Biochemist: What is the target, and where does the binder sit?

Structural biologist: It is a NIPSNAP domain-containing protein from Pseudomonadota. The site combines strands, helices and a short loop, with both hydrophobic and polar side chains. All the structures and outcomes here are computed predictions, untested by experiment.

Biochemist: The target sequence is: MKIMTKFAAISTMMGTMALAQPAFAQLEAYQDYNINEATSIVTTVKVDSNMIDYYLEGLRSTWAPSNDLAIGLGQMEGYSIFVSALPNSGAFNVVLVTNFKSTADLAPSKARNDAFMEKWGKEQQKLSRKTSKGYPDIRTITGSYMMNEVTFVKEEE

The starting minibinder, our first template, has 87 residues: GLDVELLDDDLEAELIFALDANGDPILRITVDLDEPPDPAQAVLIMIEAEVNGVSEVYGIHPGDSVDVPASEEDNIKVTVAPYPRDV

In silico complex, binder last:
């Protein structure tokens, strides 16, 4: 009486599964998509519970006017503030965005800073510093990013 | 030659000529803050590196490094400033 173990079906199934490799399409830069010069600074912020109105007041009094001046000087293209509808969920609940034509507009420049500070003035700078000194008590910056826009190459129409 | 300008008194920079993993010459630029912000704050530092008249702009977090293709024989100008928005 001989006990025979059959392994042929297991090897066939494993061999079949090992022979099939998925093929994935890969996009190529500047053939299928563009990385555009348009550049944004994105800041992610976790504002403490019940502190969103205090943080927004600080931004309205300081950050927003400073961005408006920079836009008026041609140093910035625009800005946005986003607040979460689920403020207690996730790692951050506010997103701040400033937009620029290109990364070259973010290059360090004494001349650009001097032009801004001449119009911004010492009193606005003092208010901004005083206001921002209180921010660590009500919020945590969770990230800061420099990002370029991507657009997909369209077929000719 | 190497010319470095830091546009804020709290910036500290270390610039080291080295070779990358392929043996190609680089300038490694490390920038930190003398008195760092709250540990939960992410601050952005802007770096412009001009190598033989060609400029590139980099953004780093304090304490991070960027490797710029360059050698000691190149004409290099590095300018560093913090991102100037109080957030």
């Amino acid at each position: 009486m001989k006990i025979m173990t059959k392994f042929a079906a297991i090897s066939t199934m494993m061999g079949t599964m090992a022979l099939a490799q998925p093929a994935f399409a890969q996009l190529e830069a500047y053939q299928d998509y563009n990385i555009n010069e348009a550049t944004s600074i994105v800041t992610t912020v976790k504002v403490d519970s019940n502190m969103i109105d205090y943080y927004l007041e600080g931004l309205r009094s300081t950050w927003a006017p400073s961005n408006d001046l920079a836009i008026g000087l041609g140093q910035m293209e625009g800005y946005s503030i986003f607040v979460s509808a689920l403020p207690n969920s996730g790692a951050f609940n506010v997103v701040l965005v400033t937009n620029f034509k290109s990364t070259a507009d973010l290059a360090p420049s004494k001349a650009r800073n001097d032009a801004f500070m001449e119009k911004w003035g010492k009193e606005q700078q003092k208010l901004s510093r005083k206001t921002s000194k209180g921010y660590p008590d009500i919020r945590t910056i969770t990230g800061s990013y420099m990002m370029n826009e991507v657009t997909f190459v369209k077929e000719e129409e | 030659g190497l010319d470095v300008e830091l546009l804020d008194d709290d910036l500290e920079a270390e610039l080291i000529f080295a070779l990358d993993a392929n043996g190609d010459p680089i300038l490694r630029i490390t920038v930190d803050l003398d008195e760092p912000p709250d540990p939960a704050q992410a601050v952005l530092i802007m770096i412009e590196a001009e190598v033989n008249g060609v400029s590139e702009v980099y953004g780093i977090h304090p304490g991070d490094s960027v490797d710029v293709p360059a050698s000691e024989e190149d004409n290099i100008k590095v300018t560093v400033a913090p991102y100037p928005r109080d957030v």

Each mutant is compared with the template, meaning the best design so far. What happens on swapping binder aspartate 86 to phenylalanine?

Structural biologist: Predicted binding is essentially unchanged, so the template stays. Asp86, in a binder loop, hydrogen-bonds to target Ser128 and rests against Ser132. The ring gives up that bond but lies along target Gln125, Ser128, Arg129 and Ser132, perhaps an even trade.

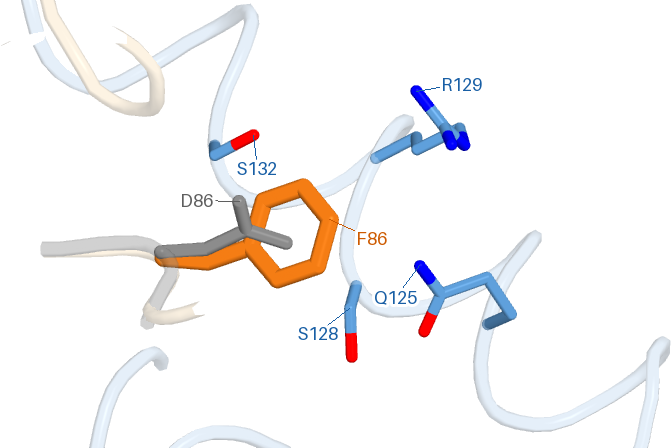
Aspartate 86 to phenylalanine, with the old side chain gray, the new one orange, and target Gln125, Ser128, Arg129 and Ser132 blue. Dashes in these pictures mark polar contacts in a single prediction; the text counts only contacts that most of the models share.

Biochemist: And aspartate 86 to tyrosine?

Structural biologist: It scores level with the template and is not kept. Tyrosine covers target Ser128, Arg129 and Ser132, but its hydroxyl does not replace aspartate's hydrogen bond.

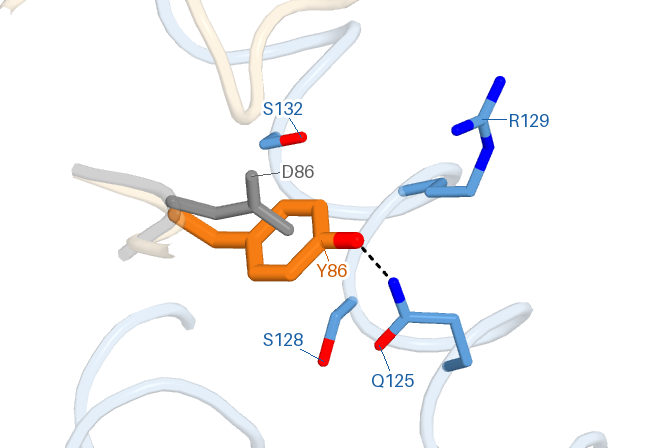
Aspartate 86 to tyrosine, beside target Ser128, Arg129 and Ser132.

Biochemist: What about binder arginine 85 to phenylalanine?

Structural biologist: This mutant is more likely to bind, by the model, and becomes the template. Arg85, on strand 7, has no stable partner, whereas phenylalanine meets target Ile41. Exchanging an unpaired charge for a hydrophobic contact plausibly helps. Elsewhere, binder Pro39 gains a backbone hydrogen bond to target Arg139, while binder Tyr83 loses target Thr98 and Phe100.

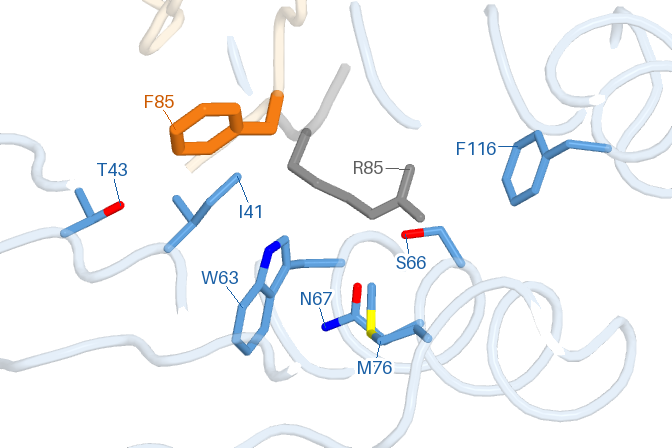
Arginine 85 to phenylalanine, near target Ile41, Thr43 and Trp63.

Biochemist: How does binder glycine 59 to alanine fare?

Structural biologist: Predicted binding is reduced, so glycine stays. Gly59, on strand 5, only grazes target Met146. The added methyl presses against it, but the binder shifts, and its Met46 loses target Leu106 and Met146. Even a small side chain may crowd this spot.

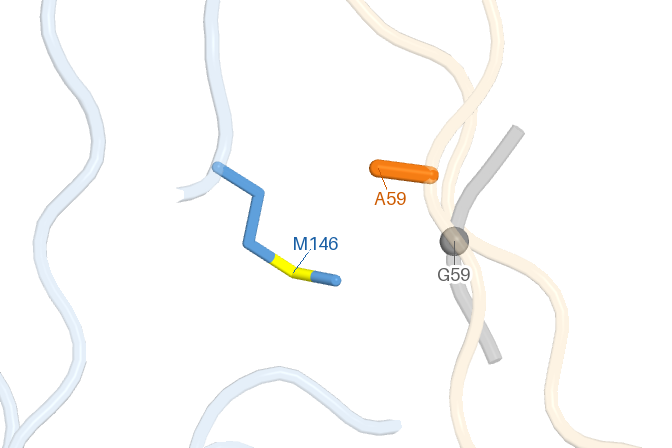
Glycine 59 to alanine, beside target Met146.

Biochemist: Suppose the binder takes methionine 46 to leucine together with phenylalanine 85 to glutamine?

Structural biologist: The pair scores above the template, and both swaps are carried forward. Leu46, on strand 4, keeps methionine's contacts with target Leu106 and Pro108 but lets go of Met146. Gln85 trades the ring's contact with target Ile41 for hydrogen bonds to Thr43 and Trp63, work that suits an amide. The binder resettles, its Gln41 pairing backbones with target Ser144 and its Ala42 meeting target Ile141. Neither swap can be credited alone.

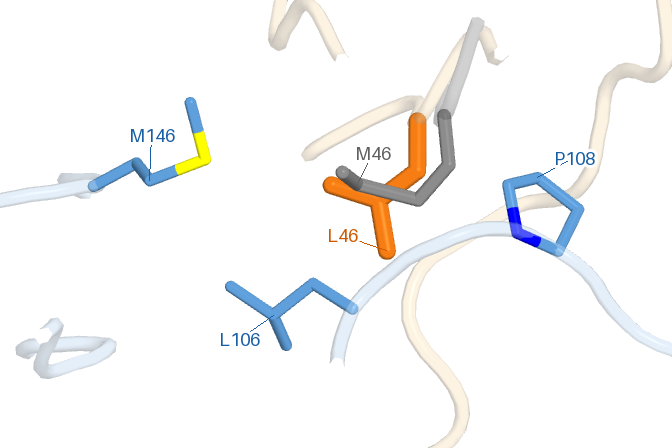
Methionine 46 to leucine, with target Leu106, Pro108 and Met146.

Biochemist: What if we then swap glutamine 85 to arginine?

Structural biologist: Predicted binding is greatly reduced, and glutamine stays. Arginine hydrogen-bonds to target Asn67 instead of Thr43 and Trp63, and the new contacts of binder Gln41 and Ala42 disappear. The shorter, neutral amide seems a much better fit.

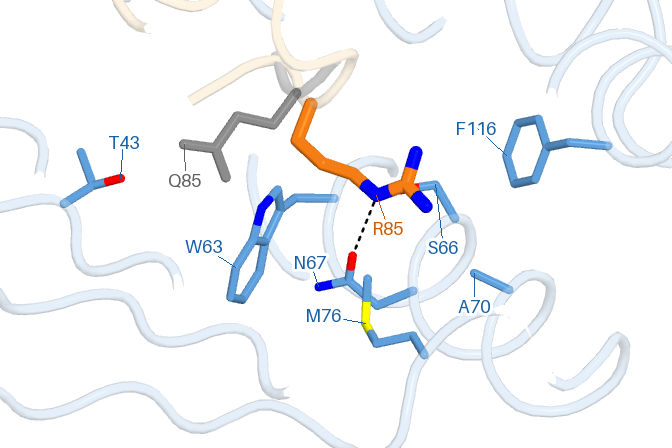
Glutamine 85 to arginine, among target Thr43, Trp63 and Asn67.

Biochemist: And glutamine 85 to histidine, with aspartate 86 to leucine?

Structural biologist: That scores far below the template. His85 abandons glutamine's partners, hydrogen-bonding to target Ser66 and Asn67 and touching Met76 and Phe116. Leu86 keeps target Ser132 but cannot make aspartate's bond to Ser128. Binder Gln41, Ala42 and His61 also lose contacts. Either swap could be responsible, and neither is kept.

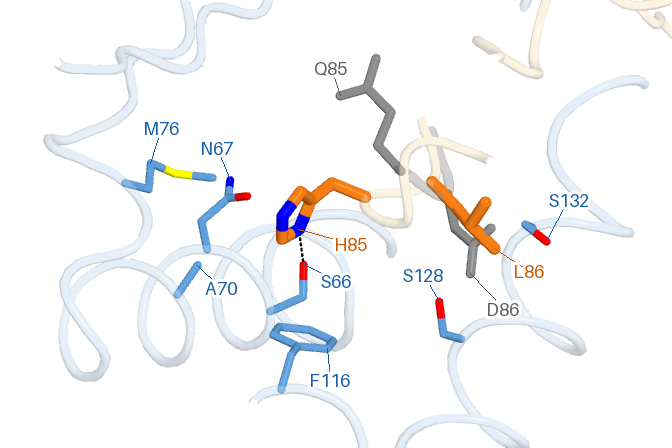
Glutamine 85 to histidine and aspartate 86 to leucine, with target Ser66, Asn67, Ser128 and Ser132.

Biochemist: What comes of binder isoleucine 47 to tyrosine plus alanine 81 to valine?

Structural biologist: By the model, it is much less likely to bind, so both are dropped. Ile47, on strand 4, skims target Pro108, while tyrosine finds no lasting contact. On strand 7, Val81 touches that proline just as alanine does. The binder moves, its Asp8 forming a salt bridge with target Arg129 while its Gln41 and Ala42 lose their partners. Added bulk at either position may displace it.

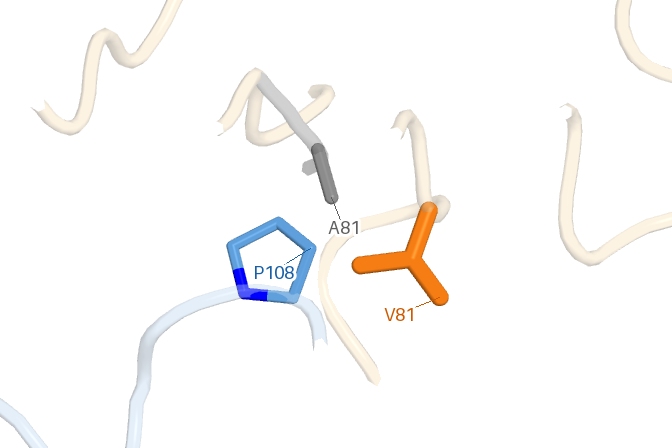
Alanine 81 to valine, beside target Pro108.

Biochemist: How about binder aspartate 86 to alanine?

Structural biologist: It scores below the template, which keeps aspartate. Alanine loses the hydrogen bond to target Ser128 and only brushes that residue and Ser132. Unlike the aromatic rings, it probably offers too little surface to compensate.

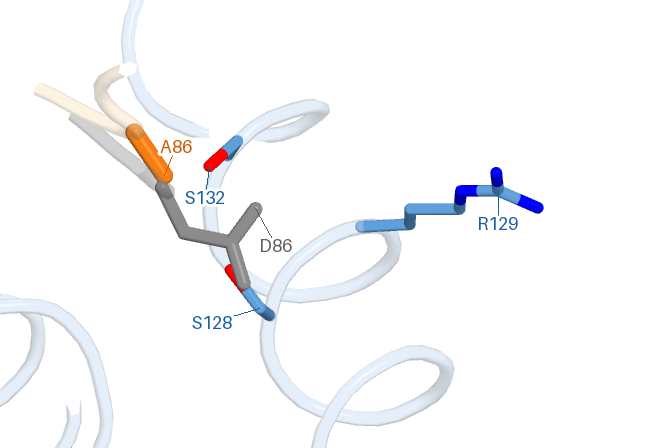
Aspartate 86 to alanine, near target Ser128, Arg129 and Ser132.

Biochemist: And binder tyrosine 83 to serine?

Structural biologist: Predicted binding is sharply reduced, so tyrosine remains. From strand 7, its ring nestles against target Ile41, Phe100 and Leu106, and its hydroxyl bonds to Thr98. Serine holds none of these, presumably leaving a hydrophobic patch uncovered. The binder also shifts, and its Gln85 loses target Thr43.

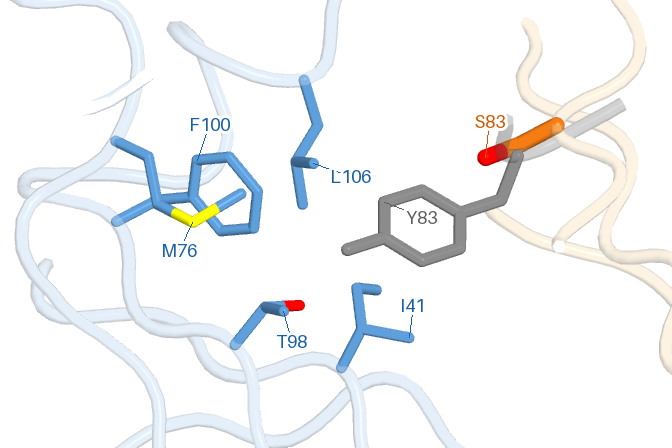
Tyrosine 83 to serine, with target Ile41, Thr98, Phe100 and Leu106.

Biochemist: What about binder valine 57 to isoleucine with aspartate 86 to phenylalanine?

Structural biologist: The model makes this mutant less likely to bind, and the template stands. Ile57, on strand 5, meets target Thr103 and Ala107, as valine does. Phe86 again trades a hydrogen bond for broader packing. The binder shifts, losing contacts at its Gln41, Ala42 and Glu48. Phenylalanine is neutral in the starting design, which casts suspicion on isoleucine, but the template has since changed.

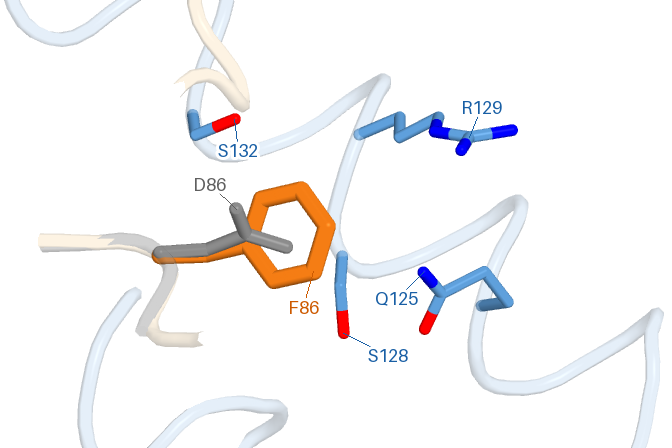
Aspartate 86 to phenylalanine, alongside target Gln125, Ser128, Arg129 and Ser132.

Biochemist: And binder threonine 79 to lysine with aspartate 86 to glutamine?

Structural biologist: Predicted binding is about the same, so neither is adopted. Lys79, on strand 7, lies against target Pro108, like threonine. Gln86 preserves the hydrogen bond to target Ser128 and leaves Ser132 for Arg129, bonding to its backbone. The binder repositions without net benefit.

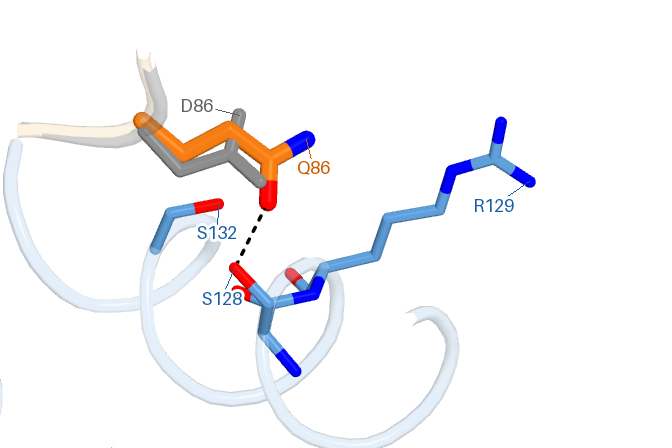
Aspartate 86 to glutamine, with target Ser128, Arg129 and Ser132.

Biochemist: What do alanine 42 to tryptophan and glutamate 48 to phenylalanine do on the binder's strand 4?

Structural biologist: Together they score far below the template and are discarded. Trp42 extends alanine's contact with target Ile141 to Thr142 and Gly143, and bonds to the Ile141 backbone. Phe48 spans target Leu106, Ala107 and Pro108, where glutamate meets only Ala107. However, binder Gln41 loses target Ser144, binder Leu46 loses target Pro108, and binder Val57 loses target Ala107. The large rings may gain contacts at their neighbours' expense.

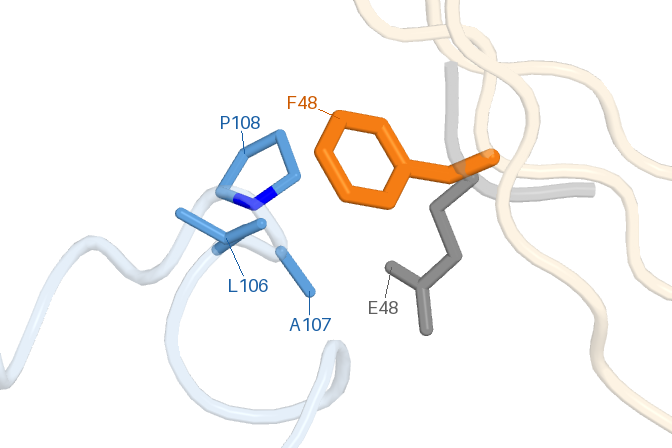
Glutamate 48 to phenylalanine, beside target Leu106, Ala107 and Pro108.

Biochemist: What does threonine 79 to lysine do alone?

Structural biologist: Predicted binding is improved, making this the template. Both side chains touch target Pro108, so the local contacts do not explain the gain. Farther away, binder Pro39 meets target Pro136 and bonds through its backbone to Arg139, and binder Ala40 reaches target Ser132. These may outweigh binder Gln41 losing its backbone bond and binder Tyr83 losing target Thr98 and Phe100.

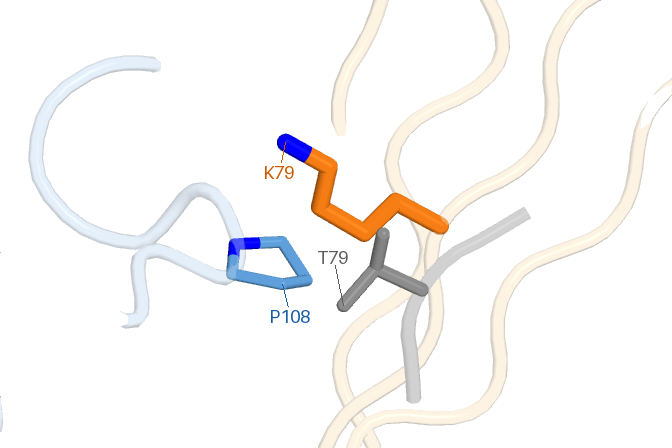
Threonine 79 to lysine, beside target Pro108.

Biochemist: And valine 87 to isoleucine, at the binder's C terminus?

Structural biologist: That mutant is far less likely to bind, by the model, so valine stays. Both residues make backbone hydrogen bonds to target Tyr55 and Arg139 and sit against Trp63 and Leu96. Isoleucine also reaches target Thr43, Leu59 and Ile141, but the binder shifts and its Pro39 and Ala40 lose their hold. The pocket may accept an extra carbon only by moving the binder.

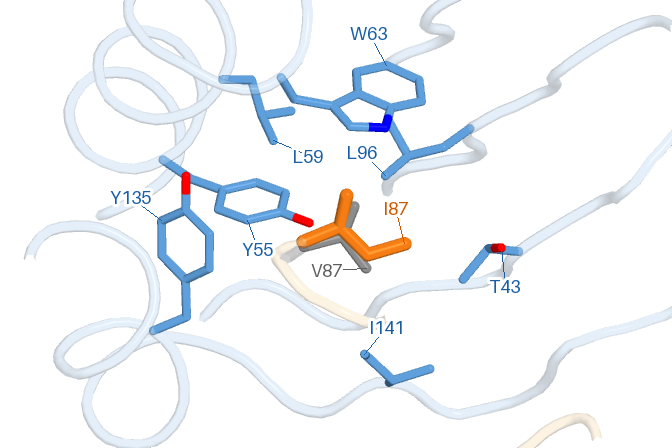
Valine 87 to isoleucine, among target Tyr55, Leu59, Trp63 and Leu96.

Biochemist: How does binder leucine 44 to aspartate fare with leucine 46 to phenylalanine?

Structural biologist: It scores below the template, and neither swap is kept. Leu44, on strand 4, contacts target Ile41 and Ser144, whereas aspartate only hydrogen-bonds to Ser144. Phe46 retains target Leu106 and Pro108 and adds Ile41 and Met146. A charge beside hydrophobic surface could be costly, as could the larger ring; this pair cannot separate them.

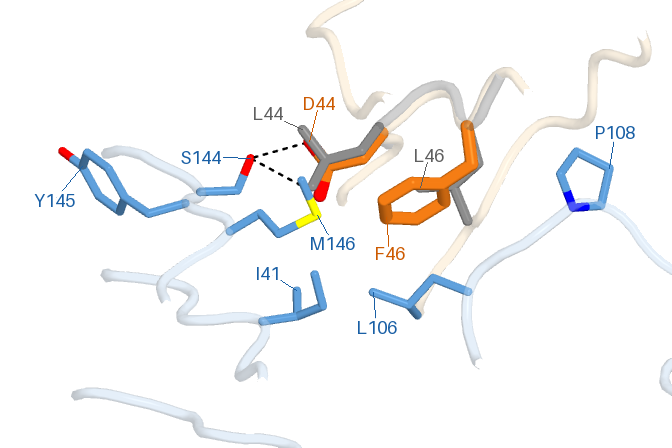
Leucine 44 to aspartate and leucine 46 to phenylalanine, with target Ile41, Leu106, Pro108, Ser144 and Met146.

Biochemist: Which design is best overall?

Structural biologist: The one carrying methionine 46 to leucine, threonine 79 to lysine and arginine 85 to glutamine. It scores far above the start, and its interface is predicted with confidence.

Its sequence is: GLDVELLDDDLEAELIFALDANGDPILRITVDLDEPPDPAQAVLILIEAEVNGVSEVYGIHPGDSVDVPASEEDNIKVKVAPYPQDV

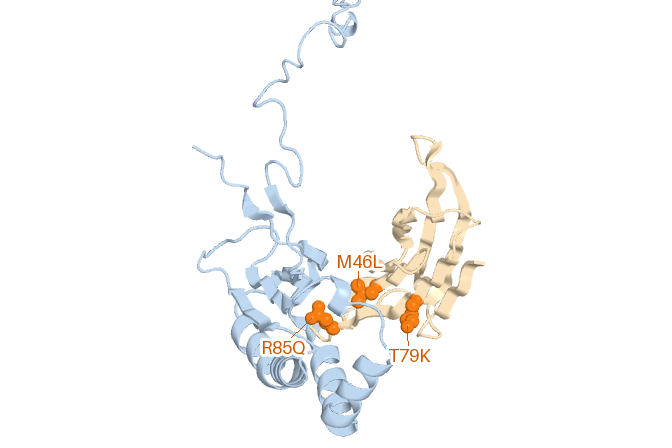
The final complex, with the target pale blue, the binder pale orange and side chains that differ from the start as orange spheres.

Biochemist: So what does this target want from a binder?

Structural biologist: The predictions favor hydrophobic cover for target Ile41, Leu106 and Pro108, supplied by binder Leu44, Leu46, Ala81 and Tyr83. That tyrosine's ring probably matters more than its hydrogen bond, which the best design lacks. They also favor lysine at binder position 79, a neutral amide at 85 bonding to target Trp63, and valine at 87, with its backbone held by target Tyr55 and Arg139. Binder position 86 appears to accept either a hydrogen bond to target Ser128 or broad aromatic packing.

They disfavor trimming binder positions 83 or 86 to small side chains, placing arginine at 85, and enlarging Gly59 or Val87. Paired swaps suggest, less firmly, avoiding large rings along strand 4 and a charge at 44. Above all, the predictions favor side chains that fit while preserving the contacts around them, since touching more of the target locally often comes with losses elsewhere.